Fitting an antibody Fv to a charged helix on a DUF7848 protein

A helix that carries exposed aromatic rings alongside glutamates and an arginine poses a mixed chemical problem. A binder has to cover the nonpolar surface while compensating any charged group it takes out of water. The target here is a DUF7848 domain-containing protein from Actinomycetes, possibly just one domain of it.

Target sequence: MLNWTISHDSAPDAPPTRHMFRCLGEDEDGKPCGAEGPVVEDFQEAQCWPFEHLREHQDHRSFAHVAEVPWLMIPEEEPS

Starting Fv: VH: EVQLQQSGPVLVKPGASVKISCKASGYDFTYYDMHWVRQSNGKSLEWIGRIDPMDGATSYKHNFKDKASLTVDKSSSTAYMELHSLTSEDSAVYYCARFLFDYWGQGTTLTVSS VL: QAVVTQESALTTSPGETVTLTCRSSTGAVTTKNFPNWVQEKPDHLFTGLIAGTSFRLPGVPARFSGSLIGDKAALTITGAQTEDEAIYFCALFFNKVDVFGGGTKLTVL

A model of the two together, with the target as the first chain:
């Protein structure tokens, strides 16, 4: 019977970490905005979209950073 | 790589219309506004307008509202600017630029001459 | 209509700090004007430097910084290099419209 662990997938062929920003502001009627920027692999590039969104919605200053980070379940053999 | 590839130089007579293209690659076209800017002799830049590729919404500088028409084709990731009723005063180099003015096309030279 | 004004030309030397300014005819420049800075190098090579007052765009060298100084937007080059010789434009945002300044020619001697 295998024991399982979970770890970051650091293998060379692992999927990349991905980044996106989501607006946490409210529109004029108090309804959550919820707009999302593009999903990109470069974190600094992901940060650009909030500036464009803020131009159009100058009271929407709150954002969430959402990241998808690869993880791997690893079966463990019994140690010696 | 973000790249904005514009159509080639254009030589036309007064009164003509032209359509300049800006093909985007290396990013998700619909998430990034596209600006259009021209540079005349004397090095000044004039902002013409912008378009949101998601829904086609536009904003124009007042003096360009009747001169320029901005459109996009999402399927080809291409932005277009059509210029109408051209005069010699419209001779300039025209640029597309991605939102925040971070990446620019190589420019399209328009010459309006009799 | 808003007029955006920049110094016509500035001269600096390698290693020196130089500040370019961007003024609005309508009043003090604030973060609501979303000051953007763009560099033009020879053969019409345009590159964005700063967005939204102080956000350094990806890949832009750390010697470039943006700020508000008094009533103006400012671009500061800390430790200018010879390759920084270029024309620098600011753009200010006014109710859905962007307006470019006249550009500053920076000479690095």
């Amino acid at each position: 019977m295998l024991n399982w662990t979970i770890s970051h997938d650091s293998a060379p062929d692992a999927p990349p970490t991905r980044h996106m920003f989501r607006c946490l502001g409210e529109d004029e009627d108090g309804k959550p905005c919820g707009a999302e920027g593009p999903v990109v692999e470069d974190f600094q590039e992901a940060q650009c979209w909030p500036f464009e969104h803020l131009r159009e919605h100058q009271d929407h200053r709150s954002f969430a950073h959402v990241a998808e980070v690869p993880w791997l379940m690893i079966p463990e053999e019994e140690p010696s | 790589e973000v790249q904005l590839q514009q159509s080639g130089p254009v030589l036309v007579k007064p009164g003509a219309s032209v359509k300049i293209s800006c093909k985007a690659s290396g990013y998700d076209f619909t998430y990034y506004d596209m600006h259009w800017v021209r540079q005349s002799n004397g090095k000044s830049l004039e902002w013409i307008g912008r378009i949101d590729p998601m829904d086609g919404a536009t904003s124009y500088k007042h003096n360009f509202k009747d001169k320029a028409s901005l459109t996009v084709d999402k399927s080809s990731s291409t932005a277009y600017m059509e210029l109408h009723s051209l005069t010699s005063e419209d001779s300039a180099v025209y640029y597309c630029a991605r939102f925040l003015f971070d990446y620019w096309g190589q420019g399209t030279t328009l010459t309006v001459s009799s | 209509q808003a007029v955006v004004t920049q110094e016509s030309a500035l001269t600096t030397s390698p290693g020196e700090t130089v500040t370019l300014t961007c003024r609005s005819s309508t009043g003090a420049v604030t973060t609501k004007n979303f000051p953007n800075w763009v560099q033009e190098k020879p053969d019409h090579l345009f590159t964005g430097l700063i967005a939204g007052t102080s956000f350094r765009l990806p890949g832009v060298p750390a010697r470039f910084s943006g700020s508000l100084i008094g009533d103006k937007a400012a671009l500061t080059i800390t430790g200018a290099q010879t390759e920084d010789e270029a024309i620098y434009f600011c753009a200010l945002f006014f109710n859905k419209v962007d307006v470019f300044g006249g550009g500053t020619k920076l000479t690095v001697l």

Numbering runs sequentially along each chain and follows no antibody scheme. The site spans the target's helical residues from Q44 to E56, with loop residues E36, G37, P38 and Q58 on the flanks. All structures and binding effects are computed, and only experiments could confirm them. Each step is compared with the working design, the best so far, which is initially the starting Fv.

Step 1 is heavy-chain R50I + R98L. R50 in CDR-H2 forms a salt bridge with target E56, and R98 in CDR-H3 forms one with target E45. The variant is predicted to bind far worse and is dropped. No reliable pose emerges. Losing two positive partners for an acidic surface is the likely cause, though their shares cannot be separated.

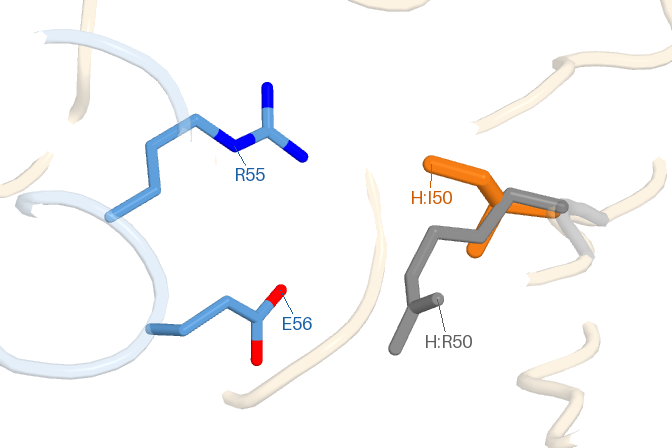
Heavy-chain R50I near target R55 and E56, overlaid on the earlier pose, with the old side chain gray, the new one orange and target residues blue. Here and below, any dashes link polar atoms that lie close in one sampled model; the discussion ignores those that don't recur across predictions.

Step 2 combines light-chain F55Y + D98Y. F55 in CDR-L2 rests against target Q47, C48 and F51, while D98 in CDR-L3 pairs with target R55. This is predicted to destabilize the complex severely, so the working design stays. The model cannot place the variant with confidence. Tyrosine cannot supply the charge that met R55, and the added hydroxyl at position 55 may also fit poorly.

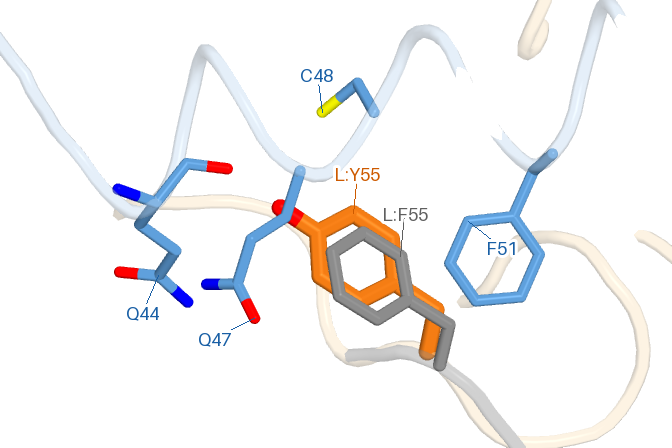
Light-chain F55Y overlaid on the earlier pose, with target Q44, Q47, C48 and F51.

Step 3 alters CDR-H3 with heavy-chain F99N + L100I. F99 lies against target C48, W49 and E52, and L100 against C48 and F51. Predicted binding is about the same, and the pair is not kept. N99 hydrogen-bonds to target E52 and R55, while I100 touches only F51. Heavy-chain Y31 and Y32 pick up contact with W49, but the Y32 bond to E45 and the R50 bridge to E56 disappear. Gains and losses seem to cancel.

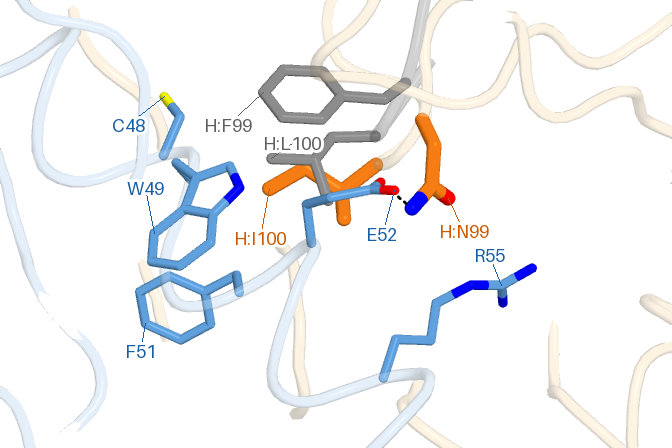
Heavy-chain F99N + L100I with target C48, W49, F51, E52 and R55.

Step 4 pairs heavy-chain Y32G + light-chain F34W. Y32 in CDR-H1 touches target P38 and hydrogen-bonds to E45, and F34 in CDR-L1 contacts target L54, R55 and Q58. Little change in binding is predicted, and neither mutation is carried forward. G32 only grazes E52, while W34 covers F51, L54 and R55. The backbone of heavy-chain D33 gains a bond to E52, and the R50 bridge is lost. The larger ring may make up for the missing tyrosine.

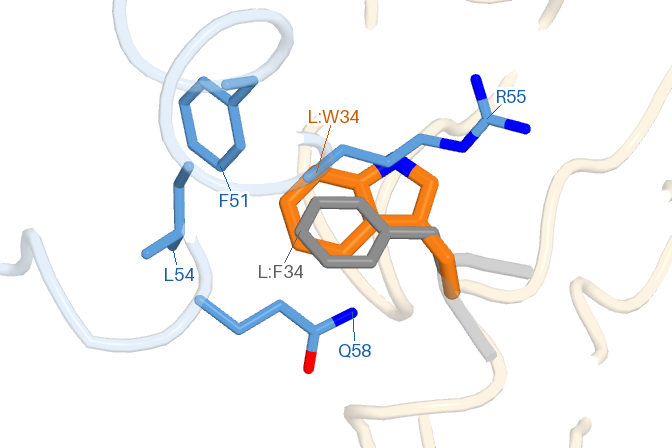
Light-chain F34W with target F51, L54, R55 and Q58.

Step 5 is heavy-chain Y32H + D33H. Y32 has its contacts with target P38 and E45, and D33 sits near the like charges of target E52 and E56. The variant is predicted to bind better and becomes the working design. H32 touches P38 and W49 and hydrogen-bonds to E52. H33 lies against E52 and E56, bonding to E52 through its backbone. Light-chain F34 shifts from target L54 to F51, and heavy-chain R98 loses its bridge to E45. Trading a repelled carboxylate for a ring that can donate hydrogen bonds plausibly helps, but neither histidine is tested alone.

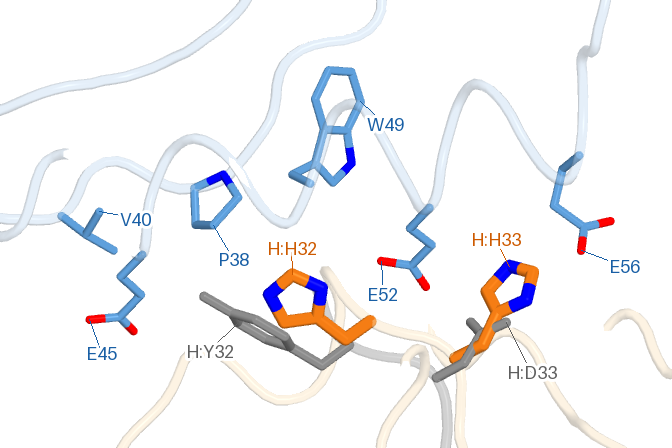
Heavy-chain Y32H + D33H with target P38, E45, W49, E52 and E56.

Step 6 makes heavy-chain L100I + light-chain F34Q. L100 contacts target C48 and F51, and F34 now lies against F51 and R55. Predicted binding is worse, and both are discarded. I100 keeps only C48 and Q34 only R55. Light-chain N36 gains a hydrogen bond to R55, but light-chain K32 lets go of target Q58. Both positions withdraw from F51, which suggests that covering this ring matters.

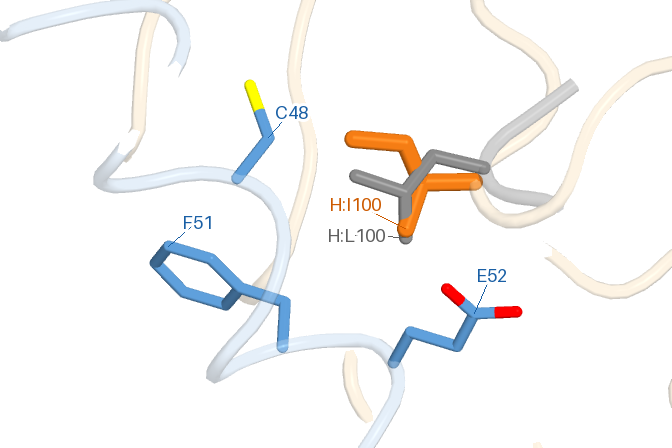
Heavy-chain L100I with target C48, F51 and E52.

Step 7 is light-chain K32R + D98G. K32 in CDR-L1 touches target Q58 and bonds to it through the backbone, while D98 holds the bridge to target R55. A large destabilization of the complex is predicted, and the working design is unchanged. There is no dependable pose to inspect. Arginine preserves the charge at 32 whereas glycine removes it at 98, so the lost bridge is the likelier culprit.

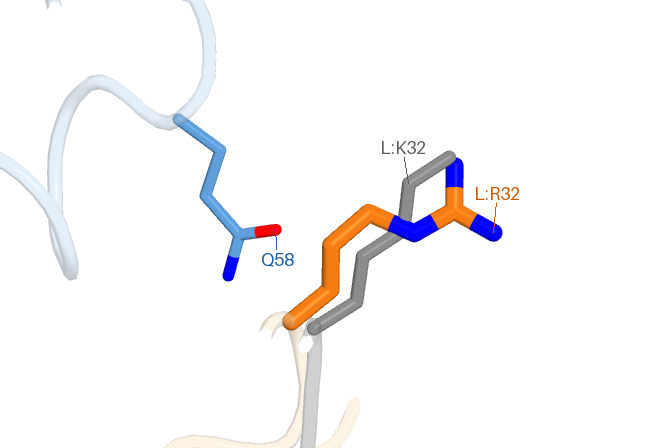
Light-chain K32R overlaid on the earlier pose, with target Q58.

Step 8 joins heavy-chain F99N + light-chain F93Y. F99 currently contacts target C48 and E52, and F93 in CDR-L3 lies against target R55. The pair is predicted to stabilize the complex, and both are carried forward. N99 hydrogen-bonds to E52, and Y93 keeps the R55 contact while adding a hydrogen bond to target E56. Heavy-chain H32 and L100 settle against E52 as H33 leaves it, and H32 loses W49. Giving each glutamate a neutral donor probably helps, although the credit belongs to the pair.

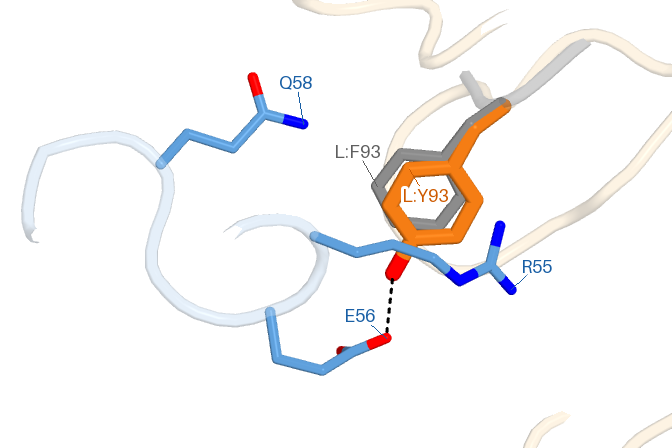
Light-chain F93Y with target R55, E56 and Q58.

Step 9 introduces light-chain F55L + Y93Q. F55 covers target Q47, C48 and F51, and Y93 engages R55 and E56. The variant is predicted to bind much worse and is set aside. L55 no longer reaches Q47, and Q93 gives up both partners for a hydrogen bond to target Q58. Heavy-chain N99 loses its bond to E52, and heavy-chain R50 ends up near the like charge of target R55. The two flat rings apparently support an arrangement that their replacements cannot.

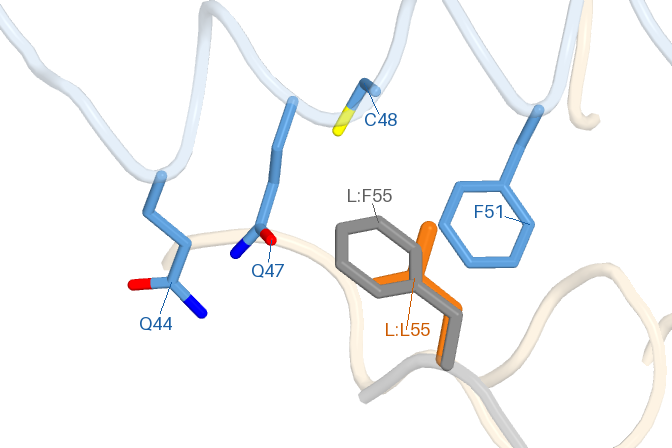
Light-chain F55L with target Q44, Q47, C48 and F51.

Step 10 is heavy-chain Y31P, in CDR-H1, where the tyrosine leans on target G37 and P38. The mutation is predicted to destabilize the complex and is not adopted. P31 touches only P38, and heavy-chain R50 again approaches target R55. Proline probably covers too little of the target loop, and it may constrain the CDR backbone.

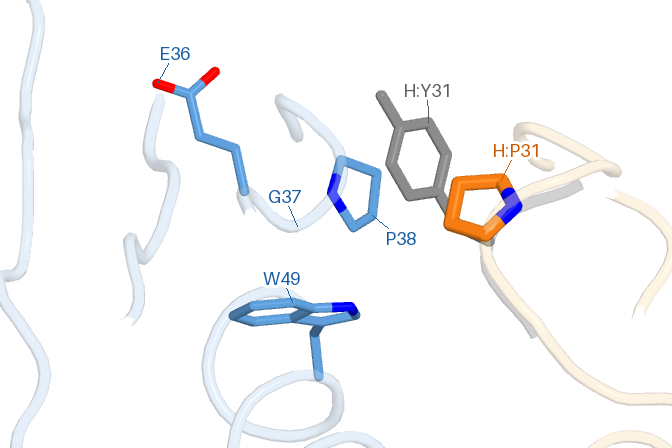
Heavy-chain Y31P with target E36, G37, P38 and W49.

Step 11 makes light-chain Y93R, replacing the ring that lies on target R55 and bonds to E56. Far worse binding is predicted, so tyrosine stays. The model finds no convincing pose. Arginine could in principle pair with E56, but it likely brings a positive charge against R55 while removing the aromatic surface there.

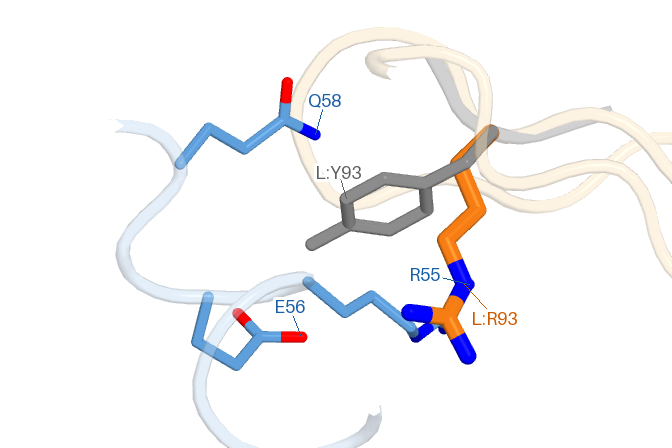
Light-chain Y93R overlaid on the earlier pose, with target R55, E56 and Q58.

Step 12 is heavy-chain D102S, at a CDR-H3 position with no persistent target contact. This variant is predicted to bind better and becomes the working design. S102 makes no lasting contact either, so direct interactions do not explain the gain. Removing a negative charge may ease the approach to an acidic target, or it may alter how the loop sits.

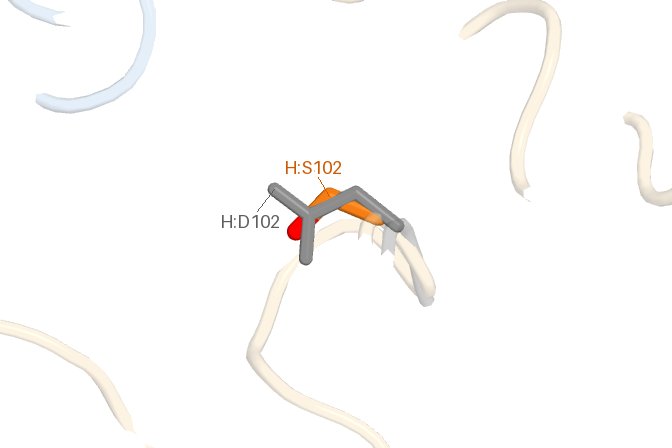
Heavy-chain D102S, with no target residue near enough to be drawn.

Step 13 makes heavy-chain Y31F at the contact with target G37 and P38. Predicted binding is essentially unchanged, and tyrosine is retained. F31 touches the same two residues. Taken with the proline result, this suggests that the aromatic ring does the work and the hydroxyl adds little.

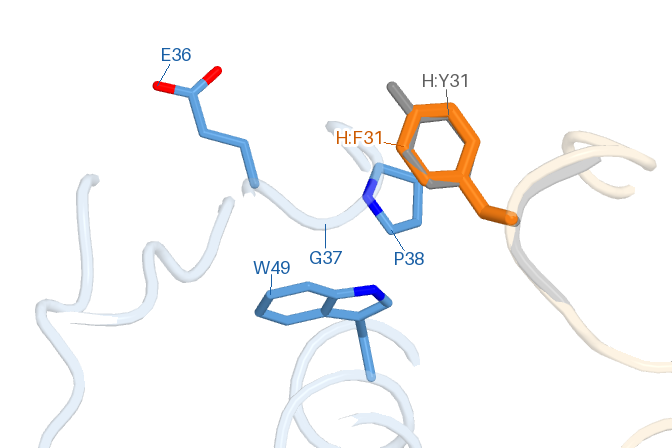
Heavy-chain Y31F with target E36, G37, P38 and W49.

Step 14 is light-chain G52Y, in CDR-L2, where glycine only brushes target F51. It is predicted to destabilize the complex greatly and is dropped. Y52 contacts F51 and L54, and heavy-chain R50 regains its bridge to E56. However, light-chain F34 moves from F51 to L54, and light-chain K32 loses Q58. The new ring seems to crowd CDR-L1 out of place, costing more than its own contacts return.

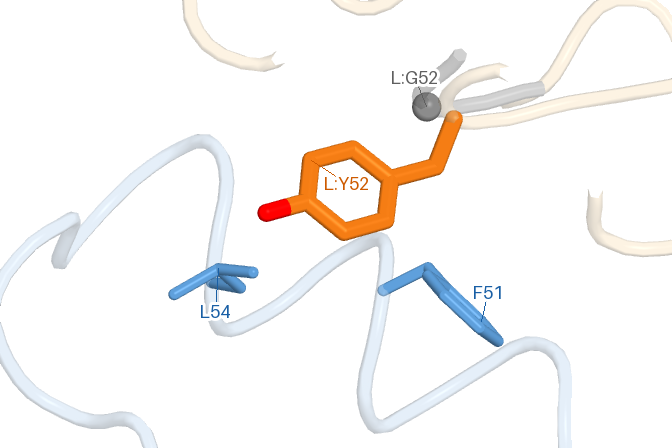
Light-chain G52Y with target F51 and L54.

Step 15 combines heavy-chain Y31W + light-chain D98I. Y31 rests on target G37 and P38, and D98 pairs with target R55. Binding is predicted to be much worse, and the pair is rejected. No trustworthy pose results. Tryptophan may be too bulky, but the more consistent explanation is the lost bridge, since every variant lacking D98 has fared this way, each with a different accompanying mutation.

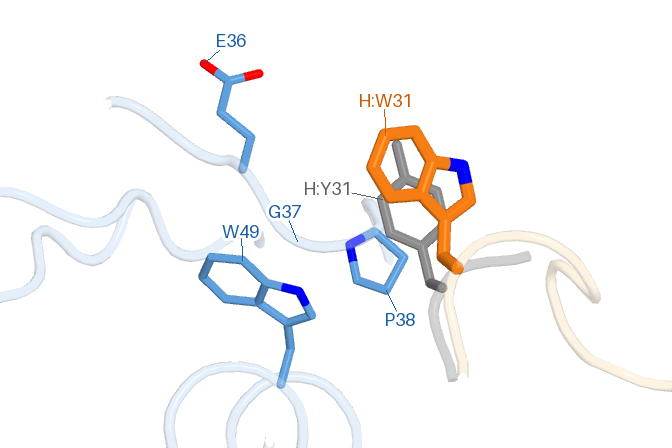
Heavy-chain Y31W overlaid on the earlier pose, with target E36, G37, P38 and W49.

Step 16 is light-chain F34V + L57M. F34 lies against target F51 and R55, while L57 in CDR-L2 has only glancing contact with Q44 and C48. The variant is predicted to bind worse, leaving the working design in place. V34 keeps R55 but not F51. M57 reaches C48, yet light-chain P58 loses that same contact. The likely net effect is less cover for F51 with no real gain at C48.

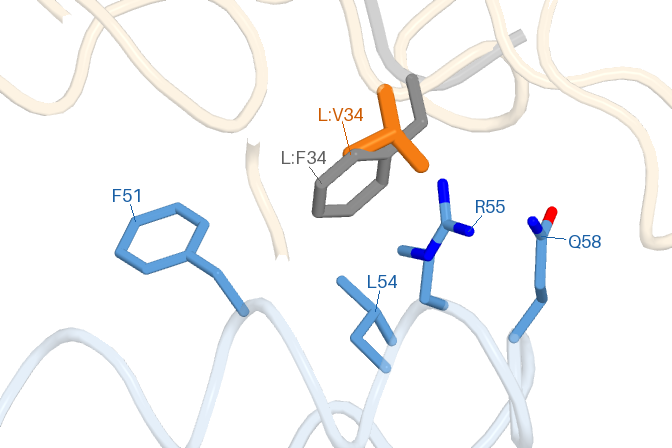
Light-chain F34V with target F51, L54, R55 and Q58.

Step 17 pairs heavy-chain L100F + light-chain Y93N. L100 sits against target C48, F51 and E52, and Y93 meets R55 and E56. The prediction is a strongly destabilized complex, and neither is kept. The pose is too uncertain to give contacts. Phenylalanine may overfill the leucine's space, and asparagine, like the glutamine and arginine tried at 93, lacks a ring to lay against R55.

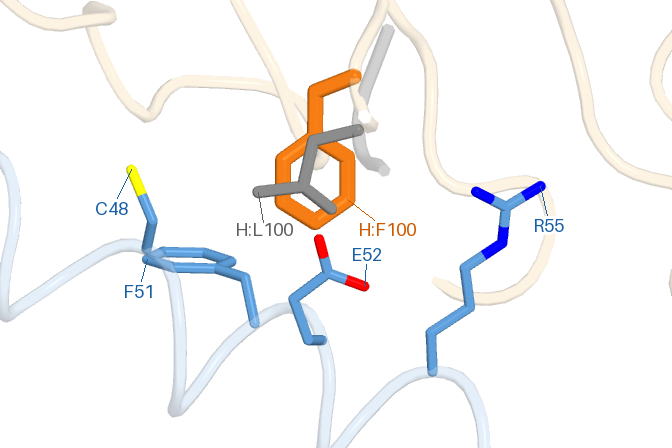
Heavy-chain L100F overlaid on the earlier pose, with target C48, F51, E52 and R55.

Step 18 makes light-chain F34L + F55T. Both phenylalanines touch target F51, with F34 also on R55 and F55 also on Q47 and C48. This variant is predicted to bind far worse and is not carried forward. L34 retains only R55, and T55 only F51. Light-chain Y93 trades its bond to E56 for one to the R55 backbone, while heavy-chain R50 bridges to E56. That bridge apparently cannot offset the loss of two rings from the helix's nonpolar face.

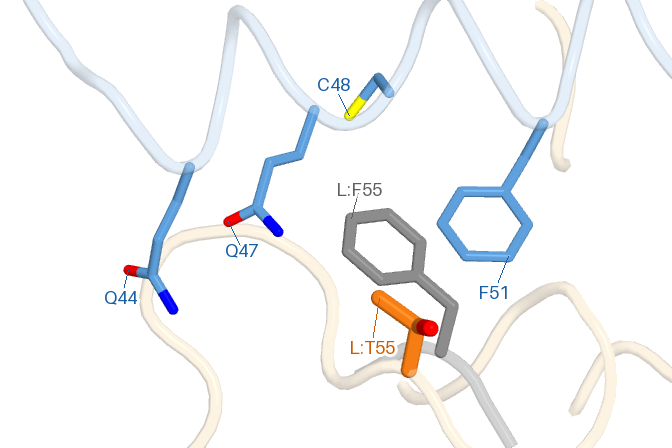
Light-chain F55T with target Q44, Q47, C48 and F51.

The best design overall is the one from step 12, carrying heavy-chain Y32H + D33H + F99N + D102S and light-chain F93Y. It is predicted to bind far better than the starting Fv. Its confidently modelled interface includes the heavy-chain R98 bridge to target E45 once more, along with a backbone hydrogen bond between light-chain R56 and target Q44.

Final Fv: VH: EVQLQQSGPVLVKPGASVKISCKASGYDFTYHHMHWVRQSNGKSLEWIGRIDPMDGATSYKHNFKDKASLTVDKSSSTAYMELHSLTSEDSAVYYCARNLFSYWGQGTTLTVSS VL: QAVVTQESALTTSPGETVTLTCRSSTGAVTTKNFPNWVQEKPDHLFTGLIAGTSFRLPGVPARFSGSLIGDKAALTITGAQTEDEAIYFCALYFNKVDVFGGGTKLTVL

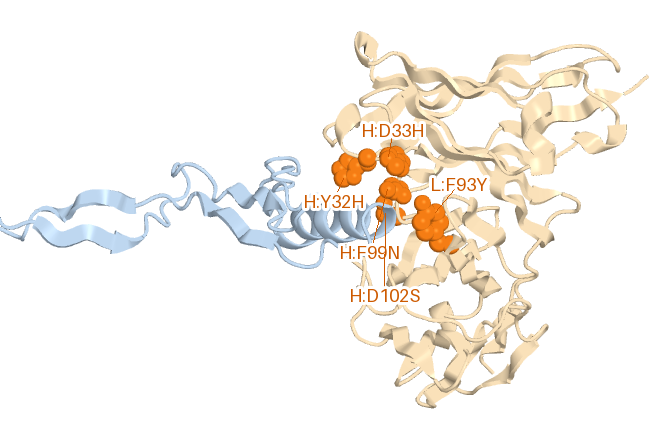
The final complex, with the target pale blue, the binder pale orange and side chains that differ from the start as orange spheres.

The predictions favor nonpolar cover for target C48 and F51, supplied by heavy-chain L100 and light-chain F34 and F55, with light-chain P58 alongside. They favor an aromatic ring at heavy-chain 31 against the target's G37 and P38, where tyrosine and phenylalanine serve about equally. Target R55 is best met by an acid at light-chain 98 and an aromatic ring at light-chain 93, while light-chain K32 holds target Q58. Around target E52 and E56, the favored residues are polar and not acidic: heavy-chain H32, H33 and N99 and light-chain Y93. Heavy-chain R98 answers the charge of target E45, and serine is preferred to aspartate at heavy-chain 102, away from direct contact.

The predictions argue against bulk at light-chain 52, arginine at light-chain 93 and proline at heavy-chain 31. They also disfavor shrinking the rings around target F51, removing light-chain D98, or stripping out heavy-chain R50 and R98 together, though those lessons rest on paired mutations.